Variants of a minibinder against a PemK/MazF family toxin

The target is a bacterial PemK/MazF family toxin from a type II toxin-antitoxin system.

Target sequence: MTSWEVYEADLGWGPHPVVVISHPARATRKEFVEILDCATQRATRPPQDHEVVLGQSDGLDWPTFCKCDCIYAVPRGELKKHRGNVALERRRQIVRTVISAHGWNAL

Starting minibinder sequence: NLNDLRLIGEVGIETYDGKFYLLRLFKDKNNKPYASLAPFGSDMEDKAEKLPVEEFAKKYPNFKEPAEGFLDLIDRLKNQ

Predicted starting complex, target first:
Amino acid sequence: MTSWEVYEADLGWGPHPVVVISHPARATRKEFVEILDCATQRATRPPQDHEVVLGQSDGLDWPTFCKCDCIYAVPRGELKKHRGNVALERRRQIVRTVISAHGWNAL
Amino acid sequence: NLNDLRLIGEVGIETYDGKFYLLRLFKDKNNKPYASLAPFGSDMEDKAEKLPVEEFAKKYPNFKEPAEGFLDLIDRLKNQ
């Protein structure tokens, strides 16, 4: 398991995609991993400012919102099925969106 | 003093028993980090005690690693 992998997880409301955003050096050895939650439904509207659309190049069956304002830390055993990897061009978009959604660019 | 803390981020933490908590990180004017912990979705989220992260880790040892991981994530993303 490393950064930018896409997994299926069930955190109590059914299986859905999550994106590992943990530091690469920590994602391989930490008990807890930091993830972004993804919507369970097909993305059929324009994304909001905190959303990035993932698709087949990222290992998903349809356009899916990655919710960049919702960071979770979960036990690594909660990540079940590897779905793929976030495409390189999208990784920078996600990082910028996370920073903006949490106001980290203001400091 | 504690009113001078600025919120720098929040993370939902799932524990091994499947319960969720909200961990919030703050910094004071000197960039000293503080953390608070409350049950996720509870009315305690805004009322939880804000502790220096070293004291937080002693009071909540099971949340030490998630707090450190989240702080490291923030520091890495801010420095890109």

All structures and effects on binding described here are computed predictions, not measurements.

Q: What does L77E, in the binder's second helix, do to the starting design?

A: It is predicted to destabilize the complex severely. Binder Leu77 rests on a hydrophobic patch formed by target Val95, Val98 and Trp104. With glutamate there, the binder cannot be placed reliably, so its new contacts are unknown. The likely problem is the cost of taking a charged group out of water and pressing it against nonpolar side chains. The starting design remains the incumbent, the best design so far, on which each variant is built and against which it is judged.

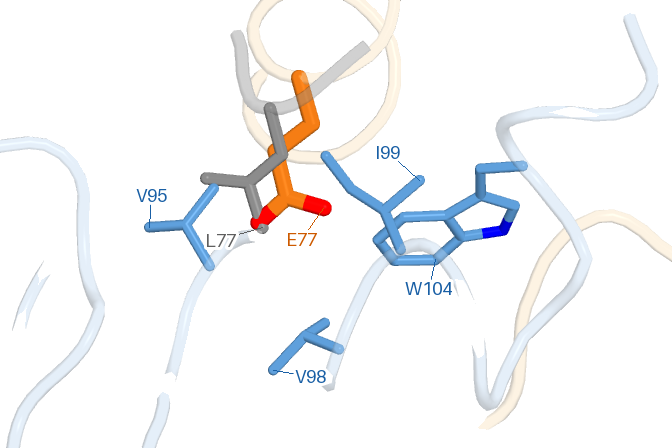
L77E, laid onto the earlier design's pose, with the old side chain in gray, the new one in orange, and target Val95, Val98, Ile99 and Trp104 in blue. Throughout, dashed lines are the polar contacts of just the one model drawn; the discussion ignores those that don't recur across predictions.

Q: How does E65Y, in the same helix, fare?

A: Predicted binding is far weaker. Binder Glu65 hydrogen-bonds to the backbone of target Glu31, despite lying near that residue's negative charge. Tyrosine removes the like charge, yet the variant has no dependable bound structure. This suggests that the carboxylate's hydrogen bonding outweighs any repulsion, or that a ring fits poorly here. Glu65 stays.

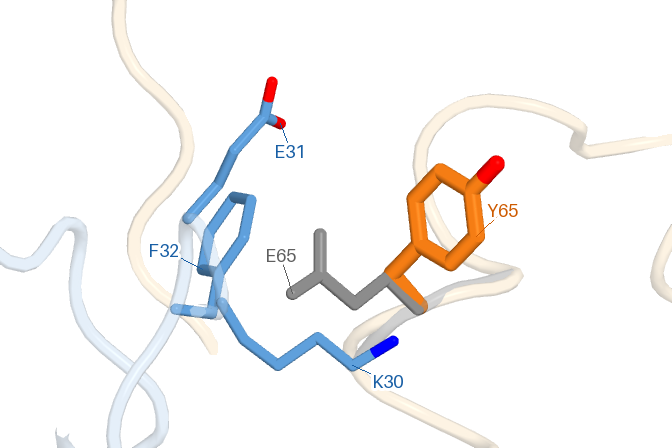
E65Y beside target Lys30, Glu31 and Phe32.

Q: What happens with I8F, on the binder's first strand?

A: Predicted binding is about the same. Binder residue 8 hydrogen-bonds to target Trp104 through its backbone, which either residue can do. Phenylalanine adds a contact with target Leu107, but that brings no clear benefit, and the edit is not kept.

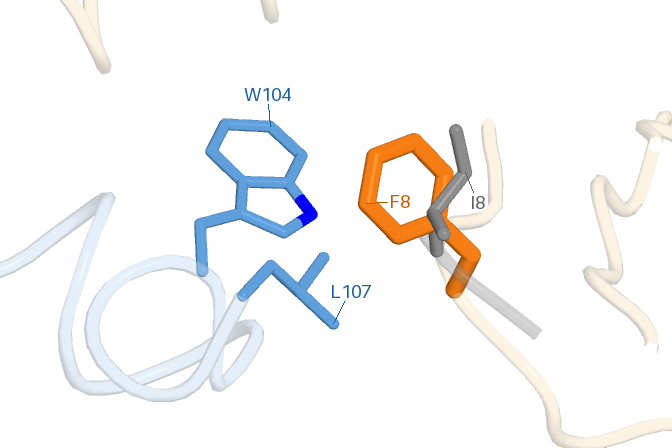
I8F with target Trp104 and Leu107.

Q: And E68F, in the second helix?

A: The variant is predicted to bind about as tightly as the incumbent. Binder Glu68 only grazes target Arg26, and phenylalanine finds no consistent partner, so this position seems to contribute little. Elsewhere, binder Leu77 loses contact with target Val98 at no evident cost. The incumbent stands.

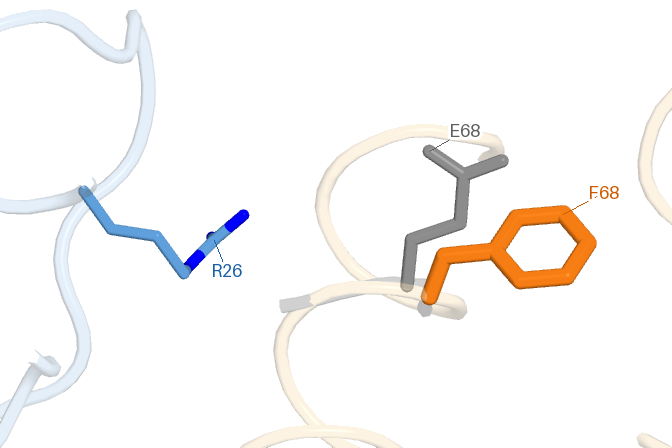
E68F and target Arg26.

Q: What is the effect of I13G/K78W?

A: The pair is predicted to destabilize the complex greatly. In the incumbent, binder Ile13 lightly touches target Phe32 and Ala73, while binder Lys78 lies against target Trp104. The variant's placement is too uncertain to interpret. Glycine may loosen the first strand, and tryptophan may crowd the second helix against the target, but their effects cannot be separated here. Both edits are dropped.

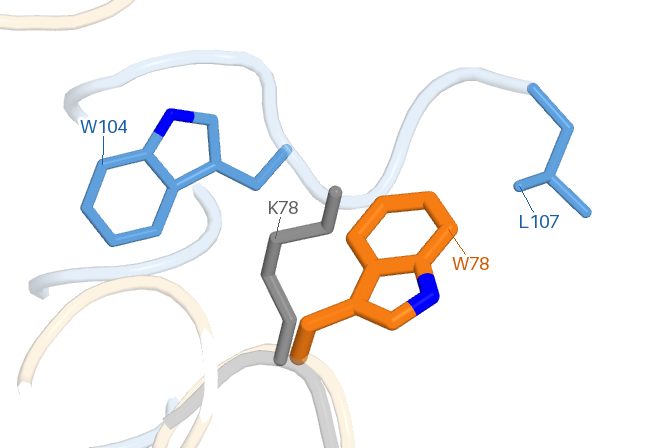
K78W near target Trp104 and Leu107.

Q: How does I8M/F20Y compare?

A: It is predicted to bind more weakly. Beforehand, binder Ile8 makes its backbone hydrogen bond to target Trp104, and binder Phe20, on the second strand, sits against target Leu11 and Tyr72. No trustworthy bound arrangement emerges afterward. Tyrosine's hydroxyl might suit that largely nonpolar contact poorly, or methionine might support the first strand less well, but neither edit can be singled out. Neither is kept.

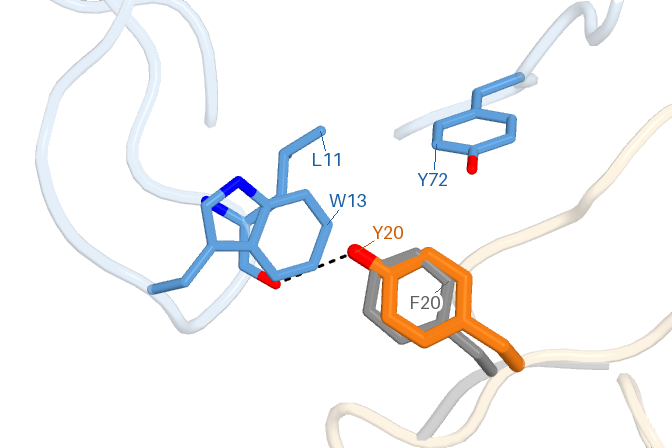
F20Y with target Leu11, Trp13 and Tyr72.

Q: What does R76K do?

A: It leaves predicted binding essentially unchanged. Lysine leans on target His23 as binder Arg76 does, so either long, positively charged side chain appears to serve. Contacts lapse between binder Tyr16 and target Phe32, and between binder Leu77 and target Val98, without a clear penalty. The incumbent keeps Arg76.

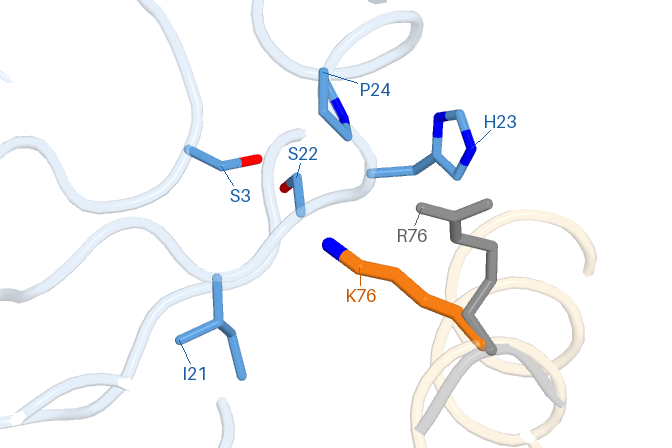
R76K among target Ser3, Ile21, Ser22, His23 and Pro24.

Q: What comes of I8H/E65H?

A: Predicted binding is much weaker. The edits fall on binder Ile8, whose backbone bonds to target Trp104, and binder Glu65, whose side chain bonds to the backbone of target Glu31. The variant cannot be positioned with any certainty. Losing the carboxylate is a plausible cause, given E65Y, although histidine at position 8 may also contribute. The incumbent is unchanged.

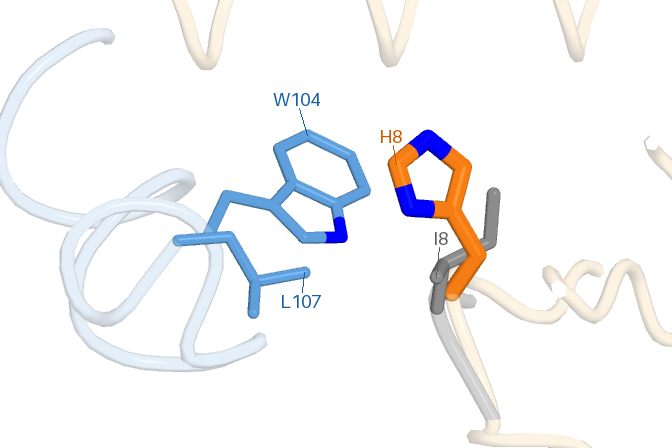
I8H, laid onto the earlier design's pose, with target Trp104 and Leu107.

Q: How does the complex respond to K78D?

A: The edit is predicted to destabilize it sharply. Binder Lys78 lies against target Trp104, where its long hydrocarbon stem is a reasonable partner for the ring. Aspartate is short and oppositely charged, and it favors helices less. Any of these differences could matter, and the modelled complex is too uncertain to distinguish them. Lys78 is retained.

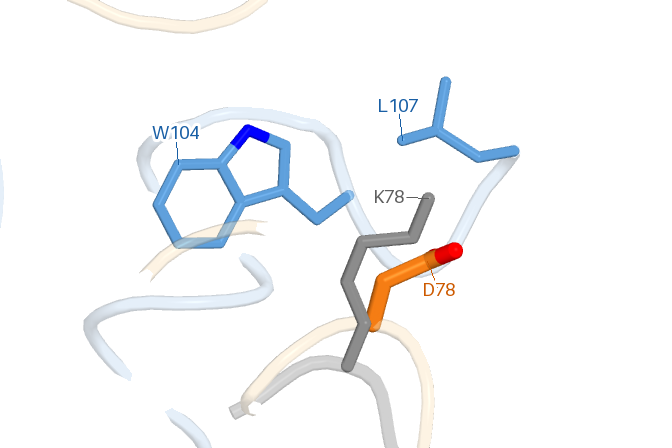
K78D beside target Trp104 and Leu107.

Q: What about Y16I/L77F?

A: This variant is predicted to bind more tightly. Binder Phe77 keeps leucine's contacts with target Val95, Val98 and Trp104 and also reaches Ile21 and Ile99, apparently filling the hydrophobic patch more completely. In a binder loop, Tyr16 hydrogen-bonds to target Glu31 and touches Glu31, Phe32 and Pro75, whereas Ile16 only brushes Glu31 and Pro75. Binder Glu65 also gains a backbone hydrogen bond to target Arg26. The contacts point toward position 77, but this variant alone cannot assign the credit. Both edits pass into the new incumbent.

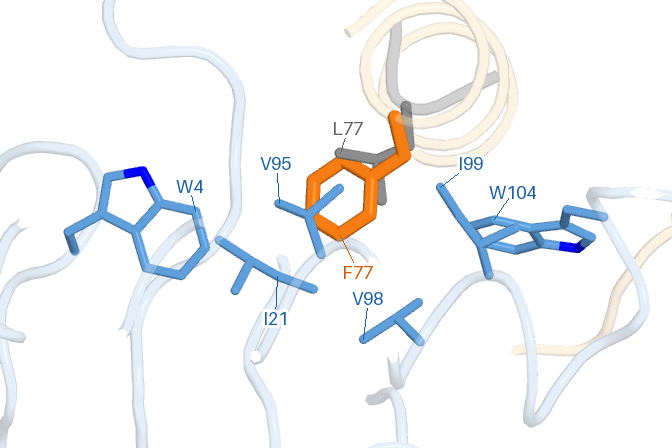
L77F among target Trp4, Ile21, Val95, Val98, Ile99 and Trp104.

Q: How does D72L, in the second helix, fare?

A: Predicted binding is weaker. Binder Asp72 forms a salt bridge with target Arg26, while leucine makes only glancing contact with it. The loss of that charge pairing is the likely cause, since little nonpolar packing replaces it. Asp72 stays.

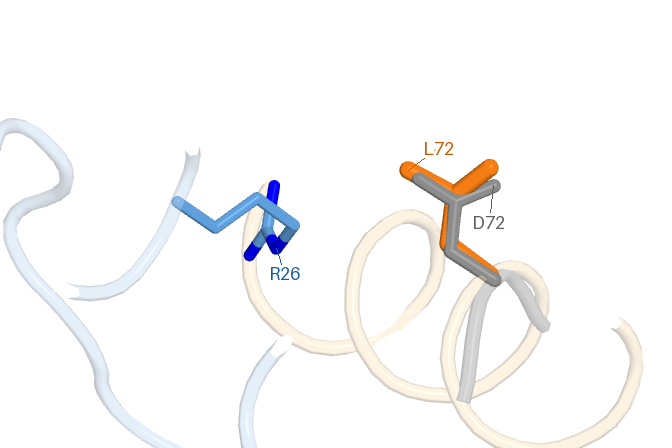
D72L next to target Arg26.

Q: What does V11L do on the first strand?

A: It is predicted to stabilize the complex. Binder Leu11 touches the same target residues as valine does: Ile71, Tyr72 and Ala73. The contacts therefore do not explain the gain, though the longer side chain may fit more snugly against the target's strand. This variant becomes the incumbent.

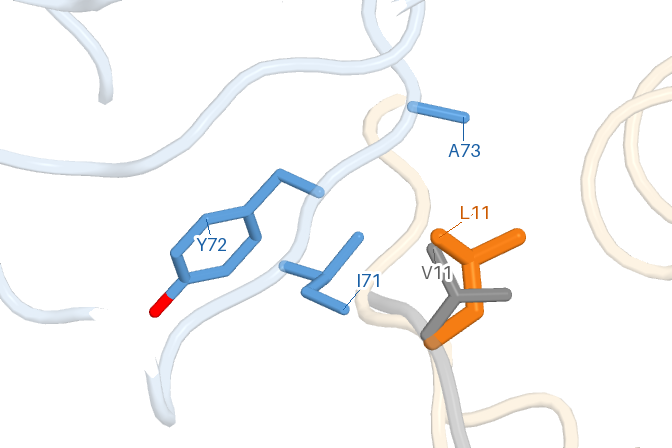
V11L with target Ile71, Tyr72 and Ala73.

Q: And the neighboring edit, E10V?

A: There is no appreciable change in predicted binding. Binder residue 10 scarcely reaches target Ile71 as either glutamate or valine, which probably explains why exchanging a charge for a nonpolar group matters so little. The edit is not carried forward.

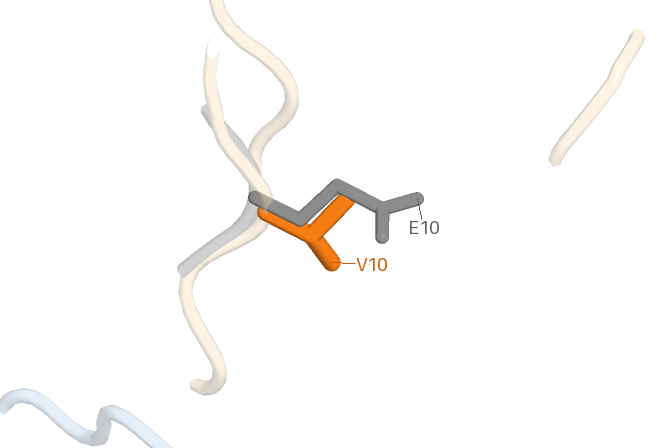
E10V, with no target residue close enough to be drawn.

Q: What happens with L73Y, in the second helix?

A: The variant is predicted to bind far more weakly. Binder Leu73 nestles among target Ile21, Glu34 and Ile71. With tyrosine, no reliable binding mode is found. A reasonable inference is that this space accommodates leucine but not a longer, rigid ring tipped with a hydroxyl. The incumbent keeps Leu73.

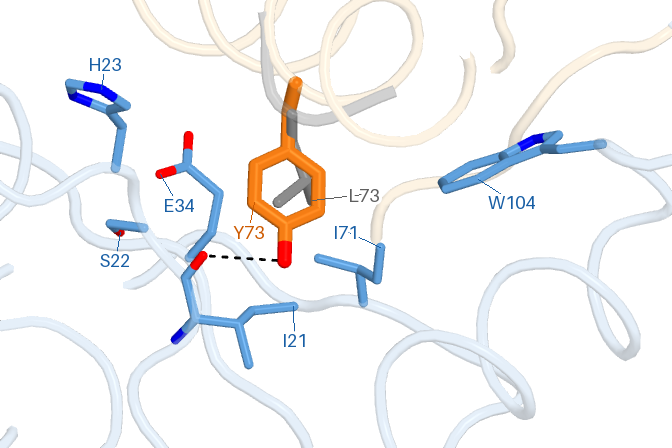
L73Y among target Ile21, Ser22, His23, Glu34, Ile71 and Trp104.

Q: What is the effect of G12I?

A: Predicted binding is stronger. Binder Gly12 makes backbone hydrogen bonds with target Ile71 and Ala73, pairing the strands as in a beta sheet. Isoleucine preserves these bonds and adds a side chain against target Tyr72, while binder Phe77 gains contact with target Trp4. Beta-branched residues also favor strands much more than glycine does, so both packing and a steadier backbone may help. The edit joins the incumbent.

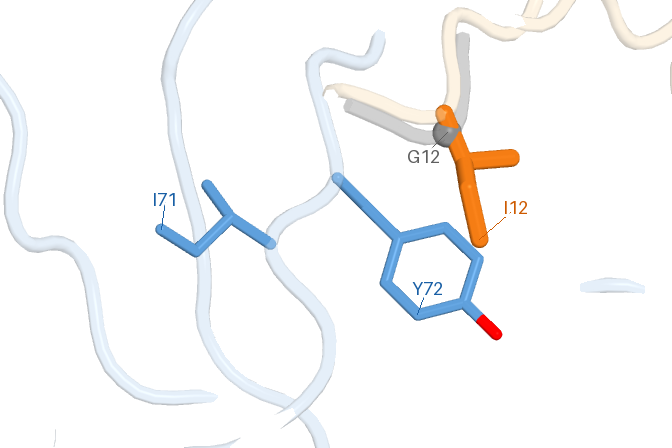
G12I beside target Ile71 and Tyr72.

Q: How does I13W, one residue along, compare?

A: It is predicted to destabilize the complex substantially. Binder Ile13 rests on target Phe32 in the incumbent. Tryptophan keeps that contact and adds target Ala73, and binder Ile16 now reaches Phe32 as well. However, binder Glu65 loses its hydrogen bonds to the backbone of target Glu31 and Phe32. The bulky ring may displace this polar anchor, costing more than the added packing returns. Ile13 is retained.

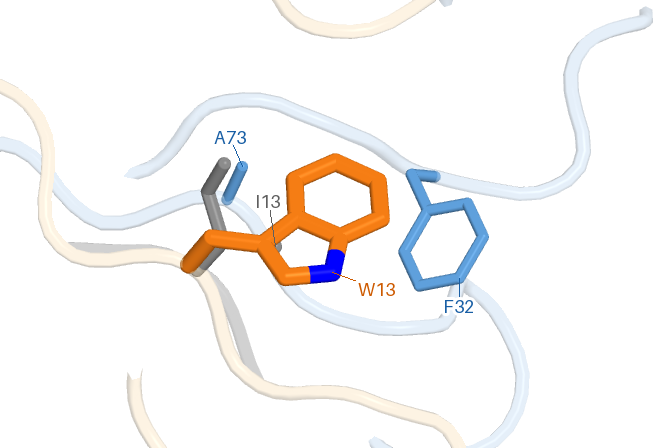
I13W with target Phe32 and Ala73.

Q: What does F77L, which restores the starting residue, do?

A: Predicted binding becomes much weaker. Leucine still touches target Val95 and Trp104 but gives up phenylalanine's contacts with Trp4, Ile21, Val98 and Ile99. Hydrogen bonds to the target's backbone also disappear, from binder Glu65 to Phe32 and from binder Arg76 to Ser22, although binder Ile12 gains contact with target Cys70. This variant isolates position 77 and supports the inference that L77F drives the gain of Y16I/L77F. Phe77 stays.

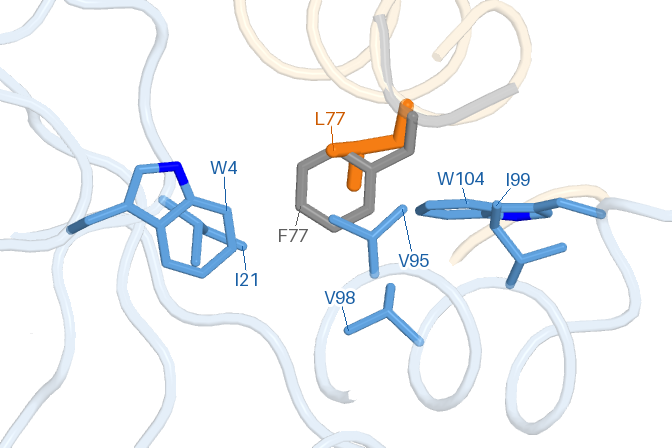
F77L among target Trp4, Ile21, Val95, Val98, Ile99 and Trp104.

Q: What comes of the charge reversal E14K, on the first strand?

A: The variant is predicted to bind more tightly. Binder Glu14 sits near the like charge of target Glu78, and lysine turns that probable repulsion into a salt bridge. It keeps the backbone pairing with target Ala73, adds a hydrogen bond to the backbone of target Asp10, and touches Val74 in place of Pro75. Elsewhere, binder Asp72 settles against target Arg26, and binder Phe20 loses contact with target Tyr72. Better charge matching is the simplest explanation, and this variant becomes the incumbent.

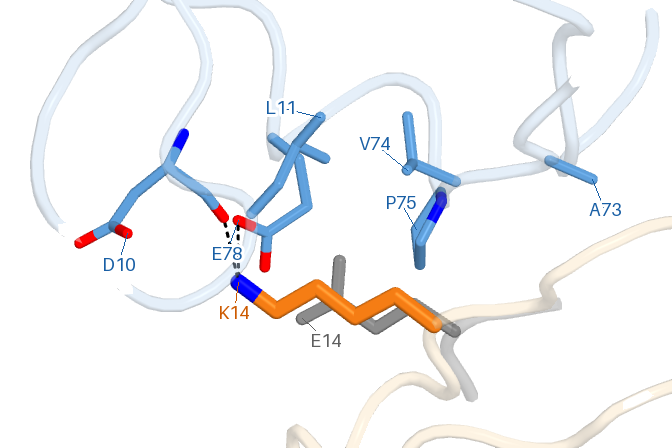
E14K with target Asp10, Leu11, Ala73, Val74, Pro75 and Glu78.

Q: How does E65L/E68Y fare?

A: The pair is predicted to destabilize the complex greatly. Binder Glu65 lies against target Lys30 and Glu31, hydrogen-bonds to the backbone of Glu31 and Phe32, and bonds through its own backbone to target Arg26. Leucine retains only a faint touch on Arg26. Binder residue 68 merely skims Arg26 before and after. The lost contacts and the result of E65Y suggest that position 65 is responsible, though a contribution from E68Y cannot be excluded. Neither edit is kept.

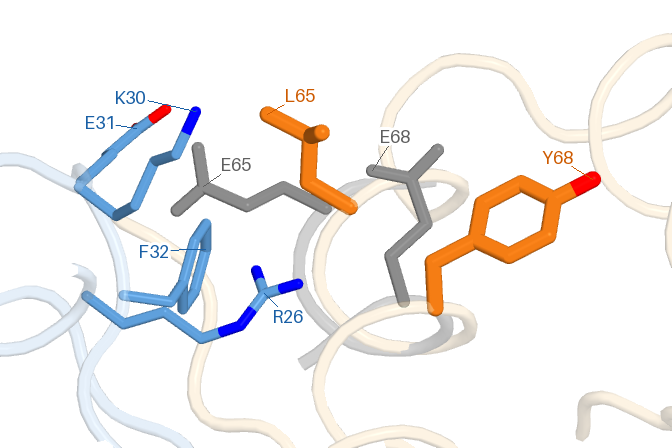
E65L/E68Y with target Arg26, Lys30, Glu31 and Phe32.

Q: Which design ranks best overall?

A: The incumbent carrying V11L/G12I/E14K/Y16I/L77F ranks best. It is predicted to bind far more tightly than the starting design, and its interface is modelled with confidence.

Its sequence: NLNDLRLIGELIIKTIDGKFYLLRLFKDKNNKPYASLAPFGSDMEDKAEKLPVEEFAKKYPNFKEPAEGFLDLIDRFKNQ

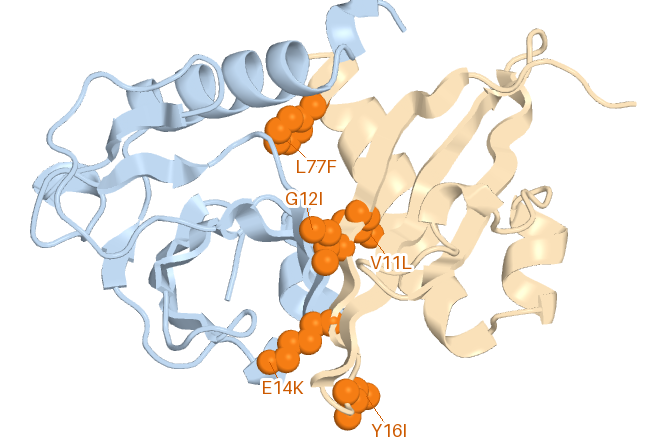
The whole final complex, with the target in pale blue, the binder in pale orange, and the side chains that differ from the start as orange spheres.

Q: What does this target want from a binder?

A: The predictions favor a binder strand that pairs its backbone with target Ile71 and Ala73. Along it, they prefer medium-sized hydrophobic side chains, namely Leu11, Ile12 and Ile13, followed by a positive Lys14 facing target Glu78.

On the binder's second helix, they favor an aromatic Phe77 in the hydrophobic patch formed by target Trp4, Ile21, Val95, Val98, Ile99 and Trp104, with the smaller Leu73 nearby. The preferred polar residues are binder Glu65, bonding to the backbone of target Glu31 and Phe32, binder Asp72 beside target Arg26, and binder Lys78, which in the best design meets target Leu107. Binder Phe70 and Ile74 also cover target Trp104, though no variant tests them.

The predictions argue against a negative charge at binder position 77 or 78, against tryptophan at 13 or tyrosine at 73, and against giving up the carboxylate at 65 or 72. I8F, E10V, E68F and R76K make little predicted difference. Added hydrophobic bulk appears to help only where the target has room for it and the neighboring hydrogen bonds survive.